The binder covers a patch of UPF0235 protein ENS97_04660, from Limisphaerales, where a strand and the loop leading into it lie beside parts of two helices. The binder is a nanobody, and its residues are numbered sequentially along the chain. All structures and outcomes here are a model's predictions, and none has been checked by experiment.

Target sequence: MRPTGQASKSQPPLPPFIHSHPEGVLLNIKVQPRASRCGIDGVLGEELKIRVTAPPVDSAANQAVVELLSDYLDCPKNALAILRGQTAKHKVILVRGHSVSEVWNHLKAVL

Starting binder: DVQLQASGGGSVQAGGSLRLSCVASQNISRFLGIGWYRQVPGSQRERVALIRGSRITYAGSVEGRFTISRDNAKNSIYLQMNNLKPEDSAVYYCRAIFREFYWGQGTQVTVSS

The predicted pose of the binder on its target:
């Protein structure tokens, strides 16, 4: 068995909040509701921090997250699903039918 | 911070034309997206036209009649609106997508029969 000496030399690592998934891409996010403006705050640990103006009522905040990501990723809202954290600030979002490189290209432009 | 100033609205008879302008306080080539939205009272804002990189998209209701363009040297985008109809009457907003969502002040377009 040959050693794995070709690893990582020429490839920058993906950010820790993006992971591949059989149906698309997973995003680990942390949501700040009641912000003054919607936007992307940056990366903290292994999460993408985002701000929404919606109040911390579960359905309103979740709708705002989906709308924000739809705009940044230029994808329809129905391509987005909240897989975990329906009632929590820490959420896992599935972006269906897109590649990691497509999602990262949209997000890195504002990070 | 990004500031957007929209202008060029007014009143025109059906079949007429107007050209909207939006000037940004920053280099617009840095934005992820920039474009035009409109809102009729009591309704949600709707996307009219959007530039994302080299790609331009239009709402179906305006395709063929409206043309978005940009001038990077002037940090401006424009919306040429031809063959205007009464249903095009709305407040028009320019919008930038960058680290945050930025909106300009609206400019009123009124199309009379």
């Amino acid at each position: 068995m040959r050693p794995t000496g070709q690893a990582s030399k020429s490839q920058p690592p993906l950010p820790p909040f993006i992971h591949s998934h059989p149906e698309g891409v997973l995003l680990n996010i942390k949501v700040q509701p009641r912000a003054s403006r919607c936007g992307i705050d940056g990366v903290l640990g292994e999460e993408l921090k985002i701000r929404v103006t919606a109040p911390p009522v579960d359905s309103a905040a979740n709708q705002a997250v989906v709308e924000l990501l739809s705009d940044y990723l230029d994808c329809p809202k129905n391509a987005l699903a909240i897989l975990r954290g329906q009632t929590a600030k820490h959420k896992v979002i599935l972006v269906r039918g897109h590649s990691v490189s497509e999602v990262w290209n949209h997000l890195k432009a504002v990070l | 911070d990004v500031q957007l100033q929209a202008s060029g609205g007014g009143s025109v008879q059906a079949g007429g034309s107007l050209r909207l302008s939006c000037v940004a306080s920053q280099n617009i080539s840095r934005f992820l997206g920039i474009g035009w939205y409109r809102q009729v009272p009591g309704s949600q804002r709707e996307r009219v036209a959007l530039i994302r990189g080299s790609r331009i998209t239009y709402a179906g209701s305006v395709e063929g009649r409206f043309t978005i363009s940009r001038d990077n040297a002037k940090n401006s985008i424009y919306l040429q609106m031809n063959n205007l109809k009464p249903e095009d009457s709305a407040v028009y907003y320019c919008r930038a997508i960058f680290r945050e969502f930025y909106w300009g002040q609206g400019t009123q377009v009124t199309v009379s029969s």

Each trial makes substitutions in the reference, the best binder so far, and is judged against it.

## Trial 1: F98V

In the binder's CDR3, F98 rests against target V110, and its backbone hydrogen-bonds to target Y72. Is the F98V variant predicted to bind more strongly than the reference, or more weakly?

Result: Far more weakly. The model cannot place it reliably, so no contacts explain the loss. Valine branches close to the backbone and may distort the loop.

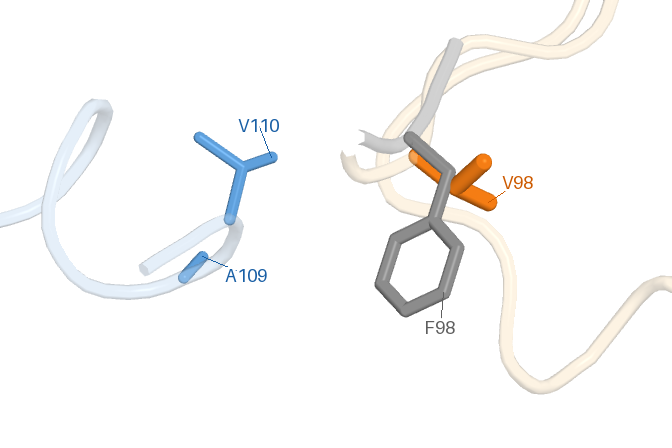
F98V near target A109 and V110, with the old side chain gray, the new one orange and target residues blue. In every panel, a dashed line is a polar contact in that particular model; the discussion ignores those that don't recur across predictions.

## Trial 2: F101E

CDR3's F101 nestles among target C38, L68, D71 and Y72, with a backbone hydrogen bond to C38. Which word fits the predicted binding of F101E: stronger or weaker?

Result: Weaker, by a wide margin, with no dependable pose. A negative charge probably suits neither this largely hydrophobic site nor the neighbouring D71.

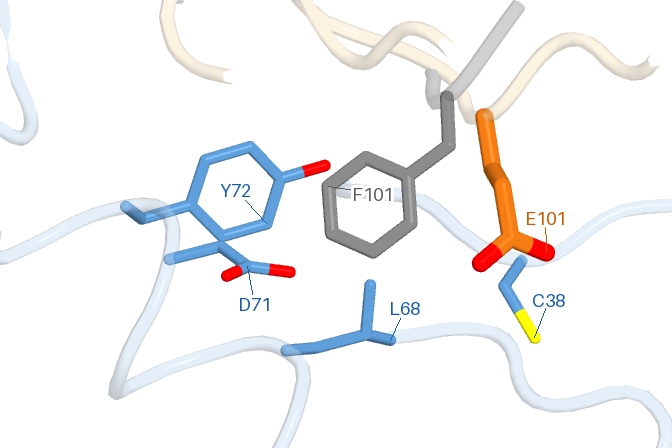
F101E among target C38, L68, D71 and Y72.

## Trial 3: R95T+F98I+R99Q+F101Y

Alongside F98 and F101 in CDR3, R95 forms a salt bridge with target D71, while R99 touches target V110 and hydrogen-bonds through its backbone to target I40 and Y72. Does predicted binding rise after R95T+F98I+R99Q+F101Y?

Result: No, it falls steeply, and the binder's placement is uncertain. Losing the salt bridge and branching position 98 could both hurt, but their effects cannot be separated.

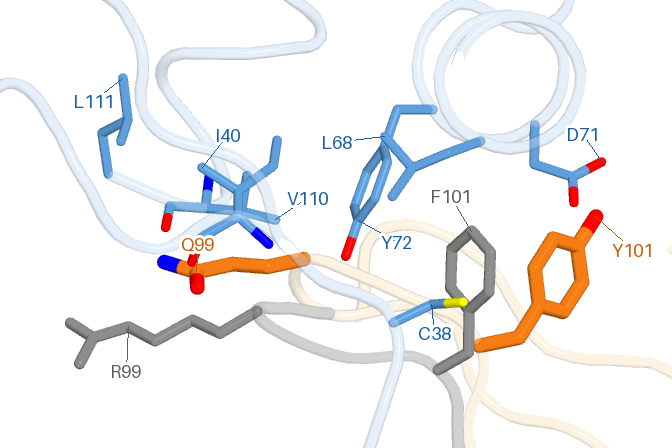
F101Y and R99Q, laid onto the earlier design's pose, near target C38, I40, Y72 and V110.

## Trial 4: T57K

T57, in CDR2, has no lasting contact with the target. What verdict would you expect for T57K?

Result: Favourable; predicted binding goes up. K57 forms a salt bridge with target D74, although the binder's framework R47 loses its bridge to target D71. Lysine's reach and positive charge seem to suit this acidic region. T57K joins the reference.

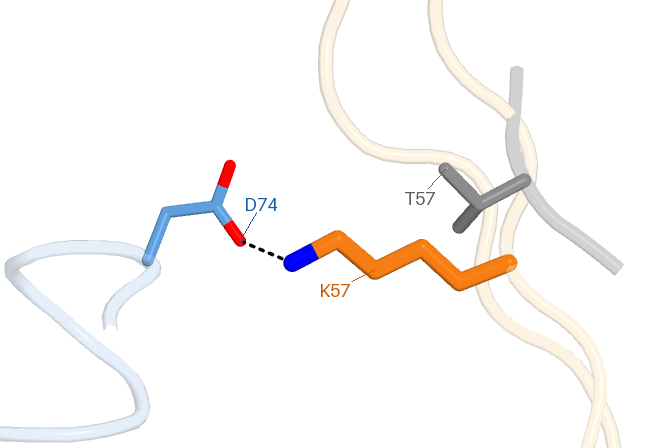
T57K beside target D74.

## Trial 5: R55M

CDR2's R55 also forms a salt bridge with target D74. True or false: R55M weakens predicted binding.

Result: True. M55 only grazes D74. Methionine is long but uncharged, so the lost ion pair is the likely cause, and the reference keeps R55.

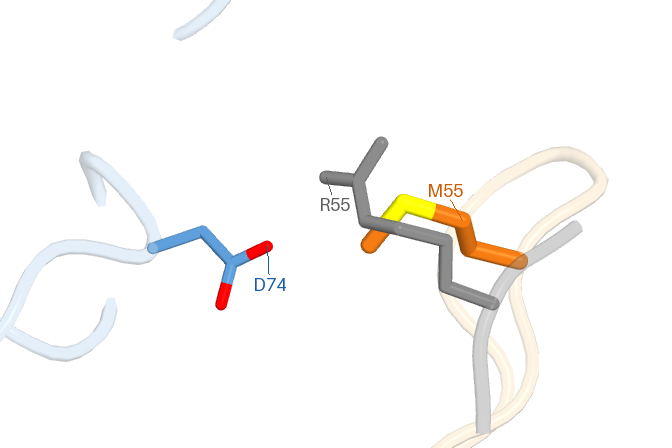
R55M beside target D74.

## Trial 6: E100I

CDR3's E100 lies against target R37 and G39 and forms salt bridges with target R37 and R51. How would you describe the predicted impact of E100I?

Result: Negative, most likely. I100 touches target R37, C38 and G39, but the salt bridges disappear and binder Y102 loses contact with R37. Isoleucine apparently covers too little surface to repay those losses.

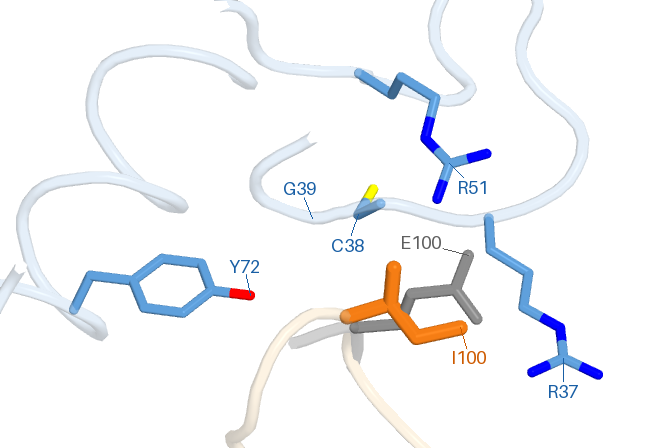
E100I near target R37, C38, G39 and R51.

## Trial 7: F98G

Binder F98 still meets target V110 with its ring and target Y72 with its backbone. Should the F98G variant be a stronger binder than the reference, or a weaker one?

Result: Neither; it is predicted to bind about equally, and F98 stays. G98 keeps the hydrogen bond to Y72. Binder R99 leaves V110 but gains hydrogen bonds to the backbone of target I40 and D41. The ring appears dispensable, suggesting that valine's earlier problem was its shape.

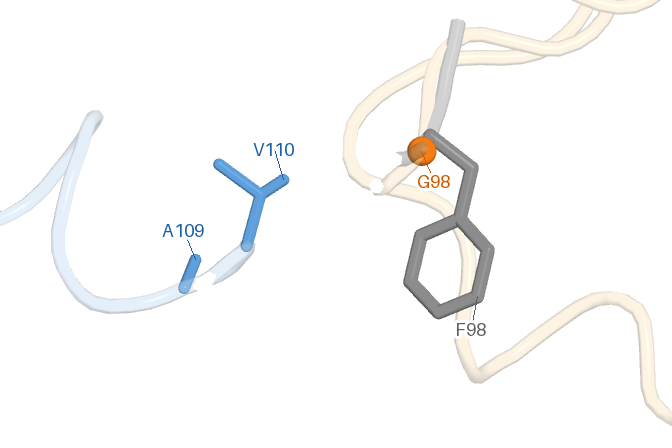
F98G near target A109 and V110.

## Trial 8: R52K

CDR2's R52 hydrogen-bonds to target H106 and to the backbone of target D71 and Y72, while leaning on target D74. Pick the word for R52K's predicted binding: stronger or weaker?

Result: Much weaker. K52 keeps the backbone bonds and the D74 contact but loses H106. Charge alone seems insufficient: arginine's broad guanidinium group can bridge partners that lysine's single amine cannot reach together.

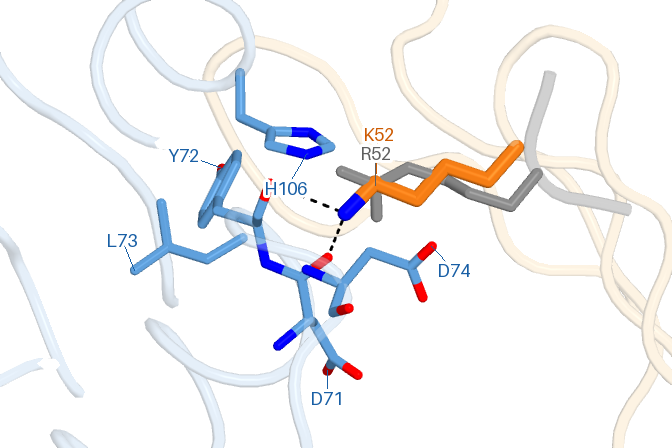
R52K among target D71, Y72, D74 and H106.

## Trial 9: E100W

Binder E100 pairs with target R37 and R51 and touches target G39. Does computed binding rise after E100W?

Result: Yes, it rises. W100 spreads across target R37, C38, G39, D41 and R51. Binder R99 trades its contact with target V110 for hydrogen bonds to the backbone of target I40 and D41, and binder Y102 leaves R37. The broad indole ring probably covers enough of the strand to outweigh the lost salt bridges. E100W joins T57K in the reference.

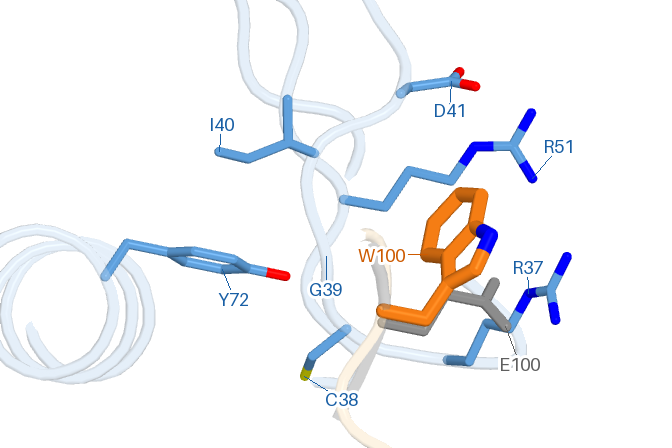
E100W near target R37, C38, G39, D41 and R51.

## Trial 10: L32V+R55N+I97L+F98Y

CDR1's L32 touches target Y72 and V110, and CDR3's I97 touches Y72. Binder R55 pairs with target D74, and F98 meets Y72 and V110. What verdict would you expect for L32V+R55N+I97L+F98Y?

Result: Unfavourable; predicted binding goes down. V32 touches target A109 and V110 but not Y72, while L97 and Y98 preserve the old contacts. N55 lets go of D74, though binder R52 gains a salt bridge there. Losing R55 plausibly contributes, as in trial 5, but is not isolated here.

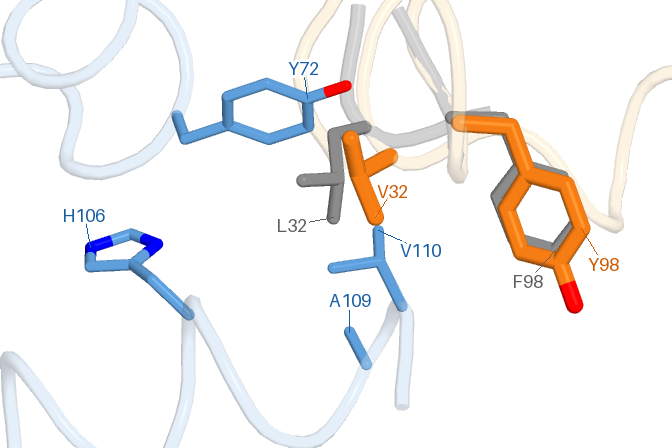
F98Y and L32V near target Y72, A109 and V110.

## Trial 11: L32T+R52G+R55S+R95L

Binder L32 lies against target Y72 and V110, R52 links the target's D71–D74 stretch to H106, and R55 and R95 pair with target D74 and D71, respectively. True or false: L32T+R52G+R55S+R95L weakens predicted binding.

Result: True, and severely; no trustworthy pose emerges. Stripping arginines from opposite an acidic surface is a likely cause, though the blame cannot be divided.

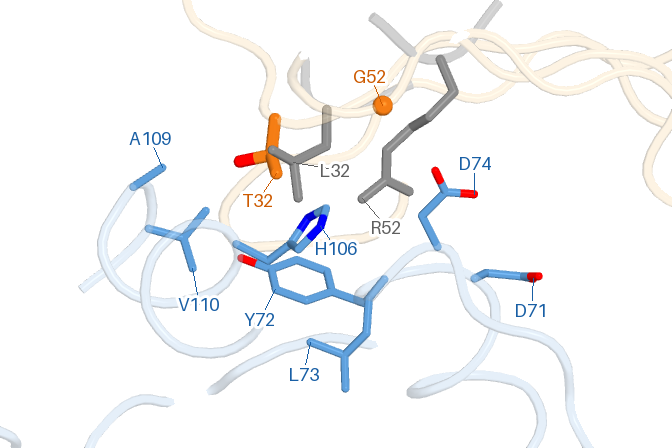
R52G and L32T near target D71, Y72, D74, H106 and V110.

## Trial 12: R52A+R95E+I97L+F101L

Binder R52 bonds to target D71, Y72 and H106, and R95 pairs with D71. I97 touches Y72, and F101 sits among target C38, L68, D71 and Y72. What impact on binding would you predict for R52A+R95E+I97L+F101L?

Result: Strongly negative, most likely. A52 only brushes target D74, and E95 makes no lasting contact. L97 touches D71 and Y72, L101 retains only C38, and binder D1 loses its salt bridge to target R37. The lost arginines probably matter, though no substitution is isolated.

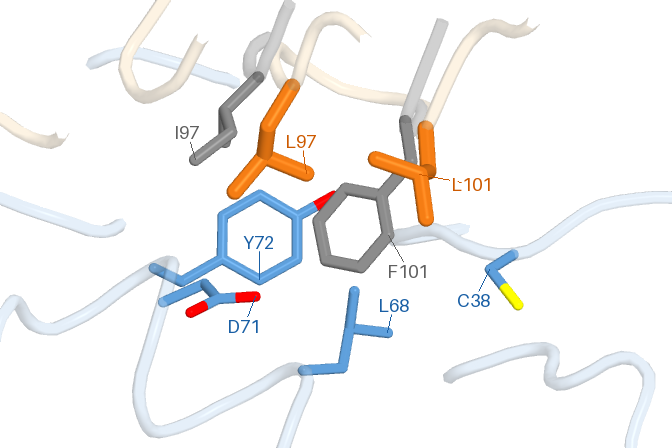
F101L and I97L near target C38, L68, D71 and Y72.

## Trial 13: R52F+R55T+I97Q+F98L

Binder R52 bonds to target D71, Y72 and H106, and R55 pairs with target D74. I97 and F98 both meet Y72, with F98 also touching target V110. Is R52F+R55T+I97Q+F98L predicted to be a stronger binder than the reference, or a weaker one?

Result: A far weaker one. F52 lies against D74 and H106 without hydrogen bonding, T55 loses D74, and L98 loses V110. Q97 touches D71 and Y72 and bonds to D71's backbone, which seemingly cannot offset the other changes.

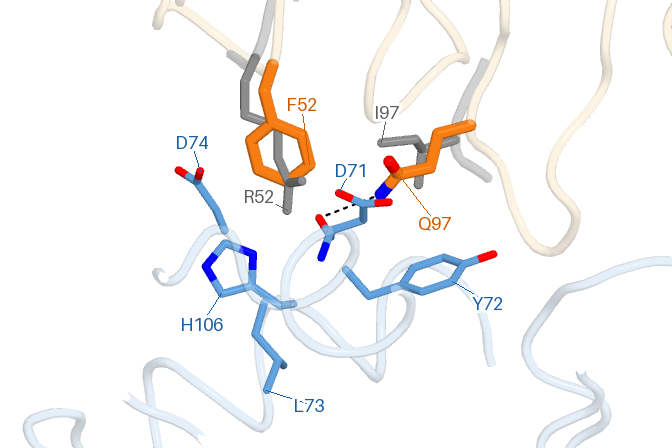
R52F and I97Q near target D71, Y72, D74 and H106.

## Trial 14: G33N

G33, in CDR1, makes no steady contact with the target. Which word fits the predicted binding of G33N: stronger or weaker?

Result: Weaker. N33 only skims target D71, while binder R52 gains a salt bridge with target D74. These contacts do not explain the drop; in these surroundings, asparagine may take up room without finding a good partner.

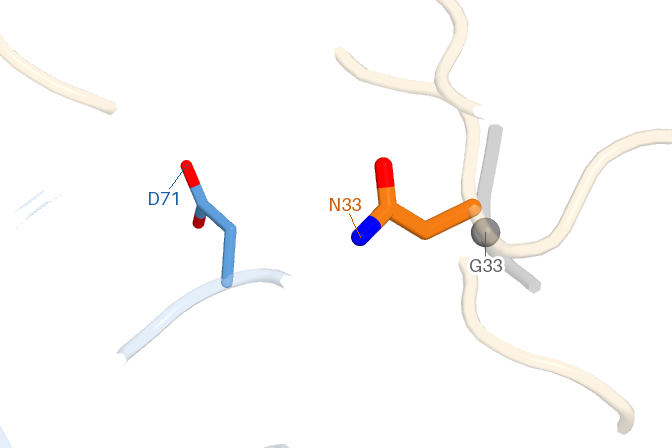
G33N beside target D71.

## Trial 15: F101S

Binder F101 sets its ring among target C38, L68, D71 and Y72. Does predicted binding rise after F101S?

Result: No, it falls. S101 keeps only the backbone hydrogen bond to C38. Serine is probably too small and polar to fill this site.

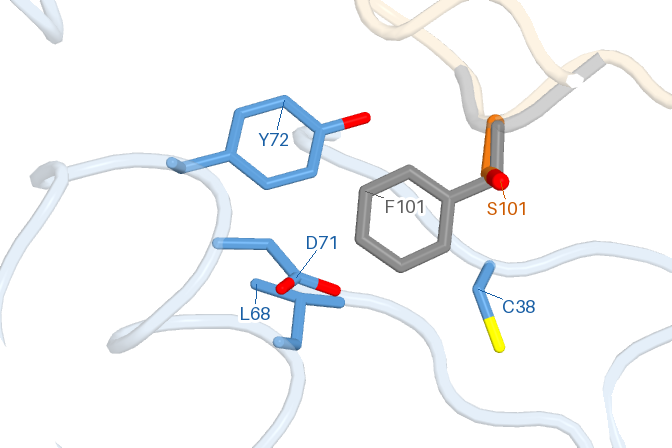
F101S among target C38, L68, D71 and Y72.

## Trial 16: R52L

Binder R52 hydrogen-bonds to target H106 and the backbone of target D71 and Y72, and rests on target D74. What verdict would you expect for R52L?

Result: Very unfavourable; predicted binding drops sharply. L52 keeps only the D74 contact, and binder F101 loses touch with D71. Leucine's side chain cannot donate hydrogen bonds, which likely accounts for the loss.

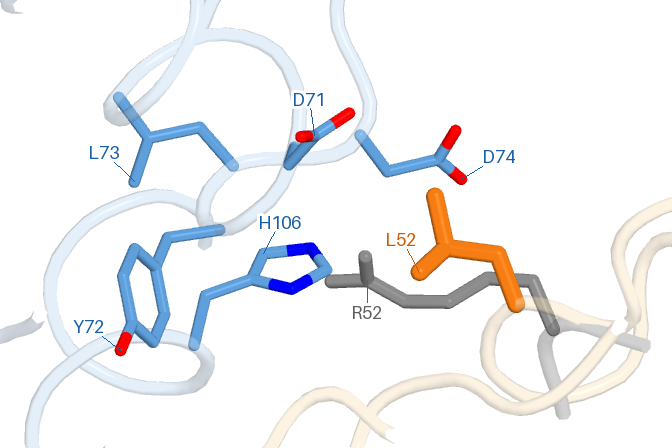
R52L among target D71, Y72, D74 and H106.

## Trial 17: W100L

Binder W100 covers target R37, C38, G39, D41 and R51. True or false: W100L weakens predicted binding.

Result: True. L100 reaches only R37 and G39. Binder Y102 regains R37, but F98 leaves target V110 and R99 loses the bonds it had gained to target I40 and D41. As with isoleucine, hydrophobicity without breadth seems inadequate here.

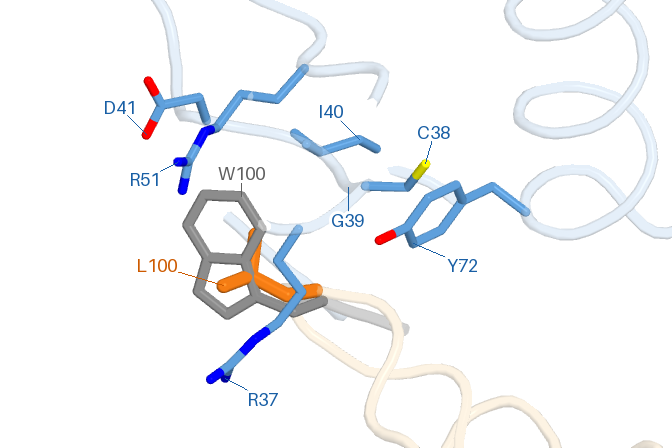
W100L near target R37, G39, D41 and R51.

## Trial 18: L32E

Binder L32 is tucked against target Y72 and V110. How would you describe the predicted impact of L32E?

Result: Strongly negative, most likely. E32 gives up both contacts and hydrogen-bonds to target H106. Binder R52 loses its own H106 bond, and R99 loses a bond to target I40. Glutamate probably both suits the hydrophobic patch poorly and competes with R52.

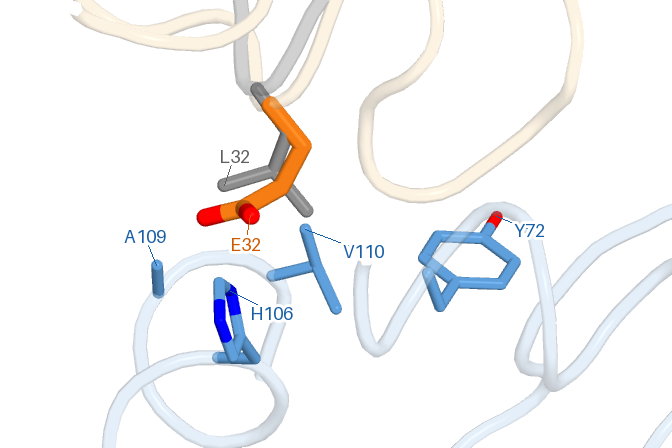
L32E near target Y72, H106 and V110.

## Trial 19: G33N+I97L+F98G+F101I

Binder G33 has no regular target partner, I97 touches target Y72, and F98 meets Y72 and target V110. F101 sits among target C38, L68, D71 and Y72. Is G33N+I97L+F98G+F101I predicted to bind more strongly than the reference, or more weakly?

Result: More strongly, and it becomes the reference. N33 now hydrogen-bonds to D71, L97 touches D71 and Y72, and G98 keeps its backbone bond to Y72. I101 holds C38 and L68, and binder R52 gains a salt bridge with target D74. G33N alone lowered predicted binding and F98G was neutral in an earlier reference, so the gain can only be credited to the set. Perhaps reshaping CDR3 lets N33 engage D71.

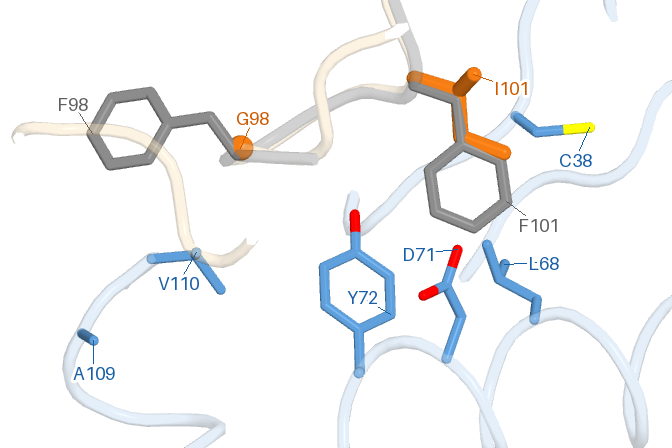
F101I and F98G near target C38, L68, Y72 and V110.

## The resulting design

The best design carries G33N+T57K+I97L+F98G+E100W+F101I. It is predicted to bind far more strongly than the starting binder, and its interface is modelled with confidence.

Final binder: DVQLQASGGGSVQAGGSLRLSCVASQNISRFLNIGWYRQVPGSQRERVALIRGSRIKYAGSVEGRFTISRDNAKNSIYLQMNNLKPEDSAVYYCRALGRWIYWGQGTQVTVSS

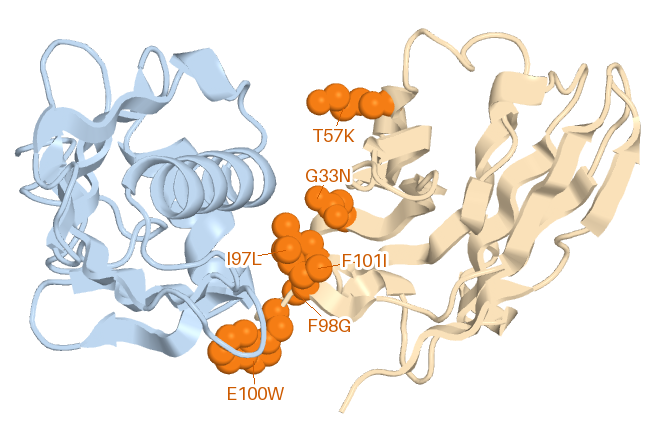
The whole final complex, with the target pale blue, the binder pale orange and the side chains that differ from the start shown as orange spheres.

## What this target wants from a binder

The predictions favour positive, hydrogen-bonding side chains facing target D71 and D74. Binder position 52 needs arginine, which also reaches target H106; even lysine is a poor stand-in. Arginine is favoured at 55 and probably at 95, although 95 is never changed alone. Lysine at 57 improves predicted binding, but its salt bridge is not a steady feature of the final complex.

Along the target's R37–D41 stretch, the model favours a broad tryptophan at binder position 100, flanked by backbone hydrogen bonds from 99 and 101. It also favours hydrophobic side chains at 101, against target C38 and L68, and at 32, against target Y72 and V110, with leucine or isoleucine at 97 beside Y72. Position 98 seems to work through its backbone, so glycine suffices. Asparagine at 33 is supported only together with the accompanying CDR3 substitutions.

The predictions argue against glutamate at 32 or 101, serine at 101, valine at 98, leucine or isoleucine at 100, and removing the arginines that face the target's acidic patch.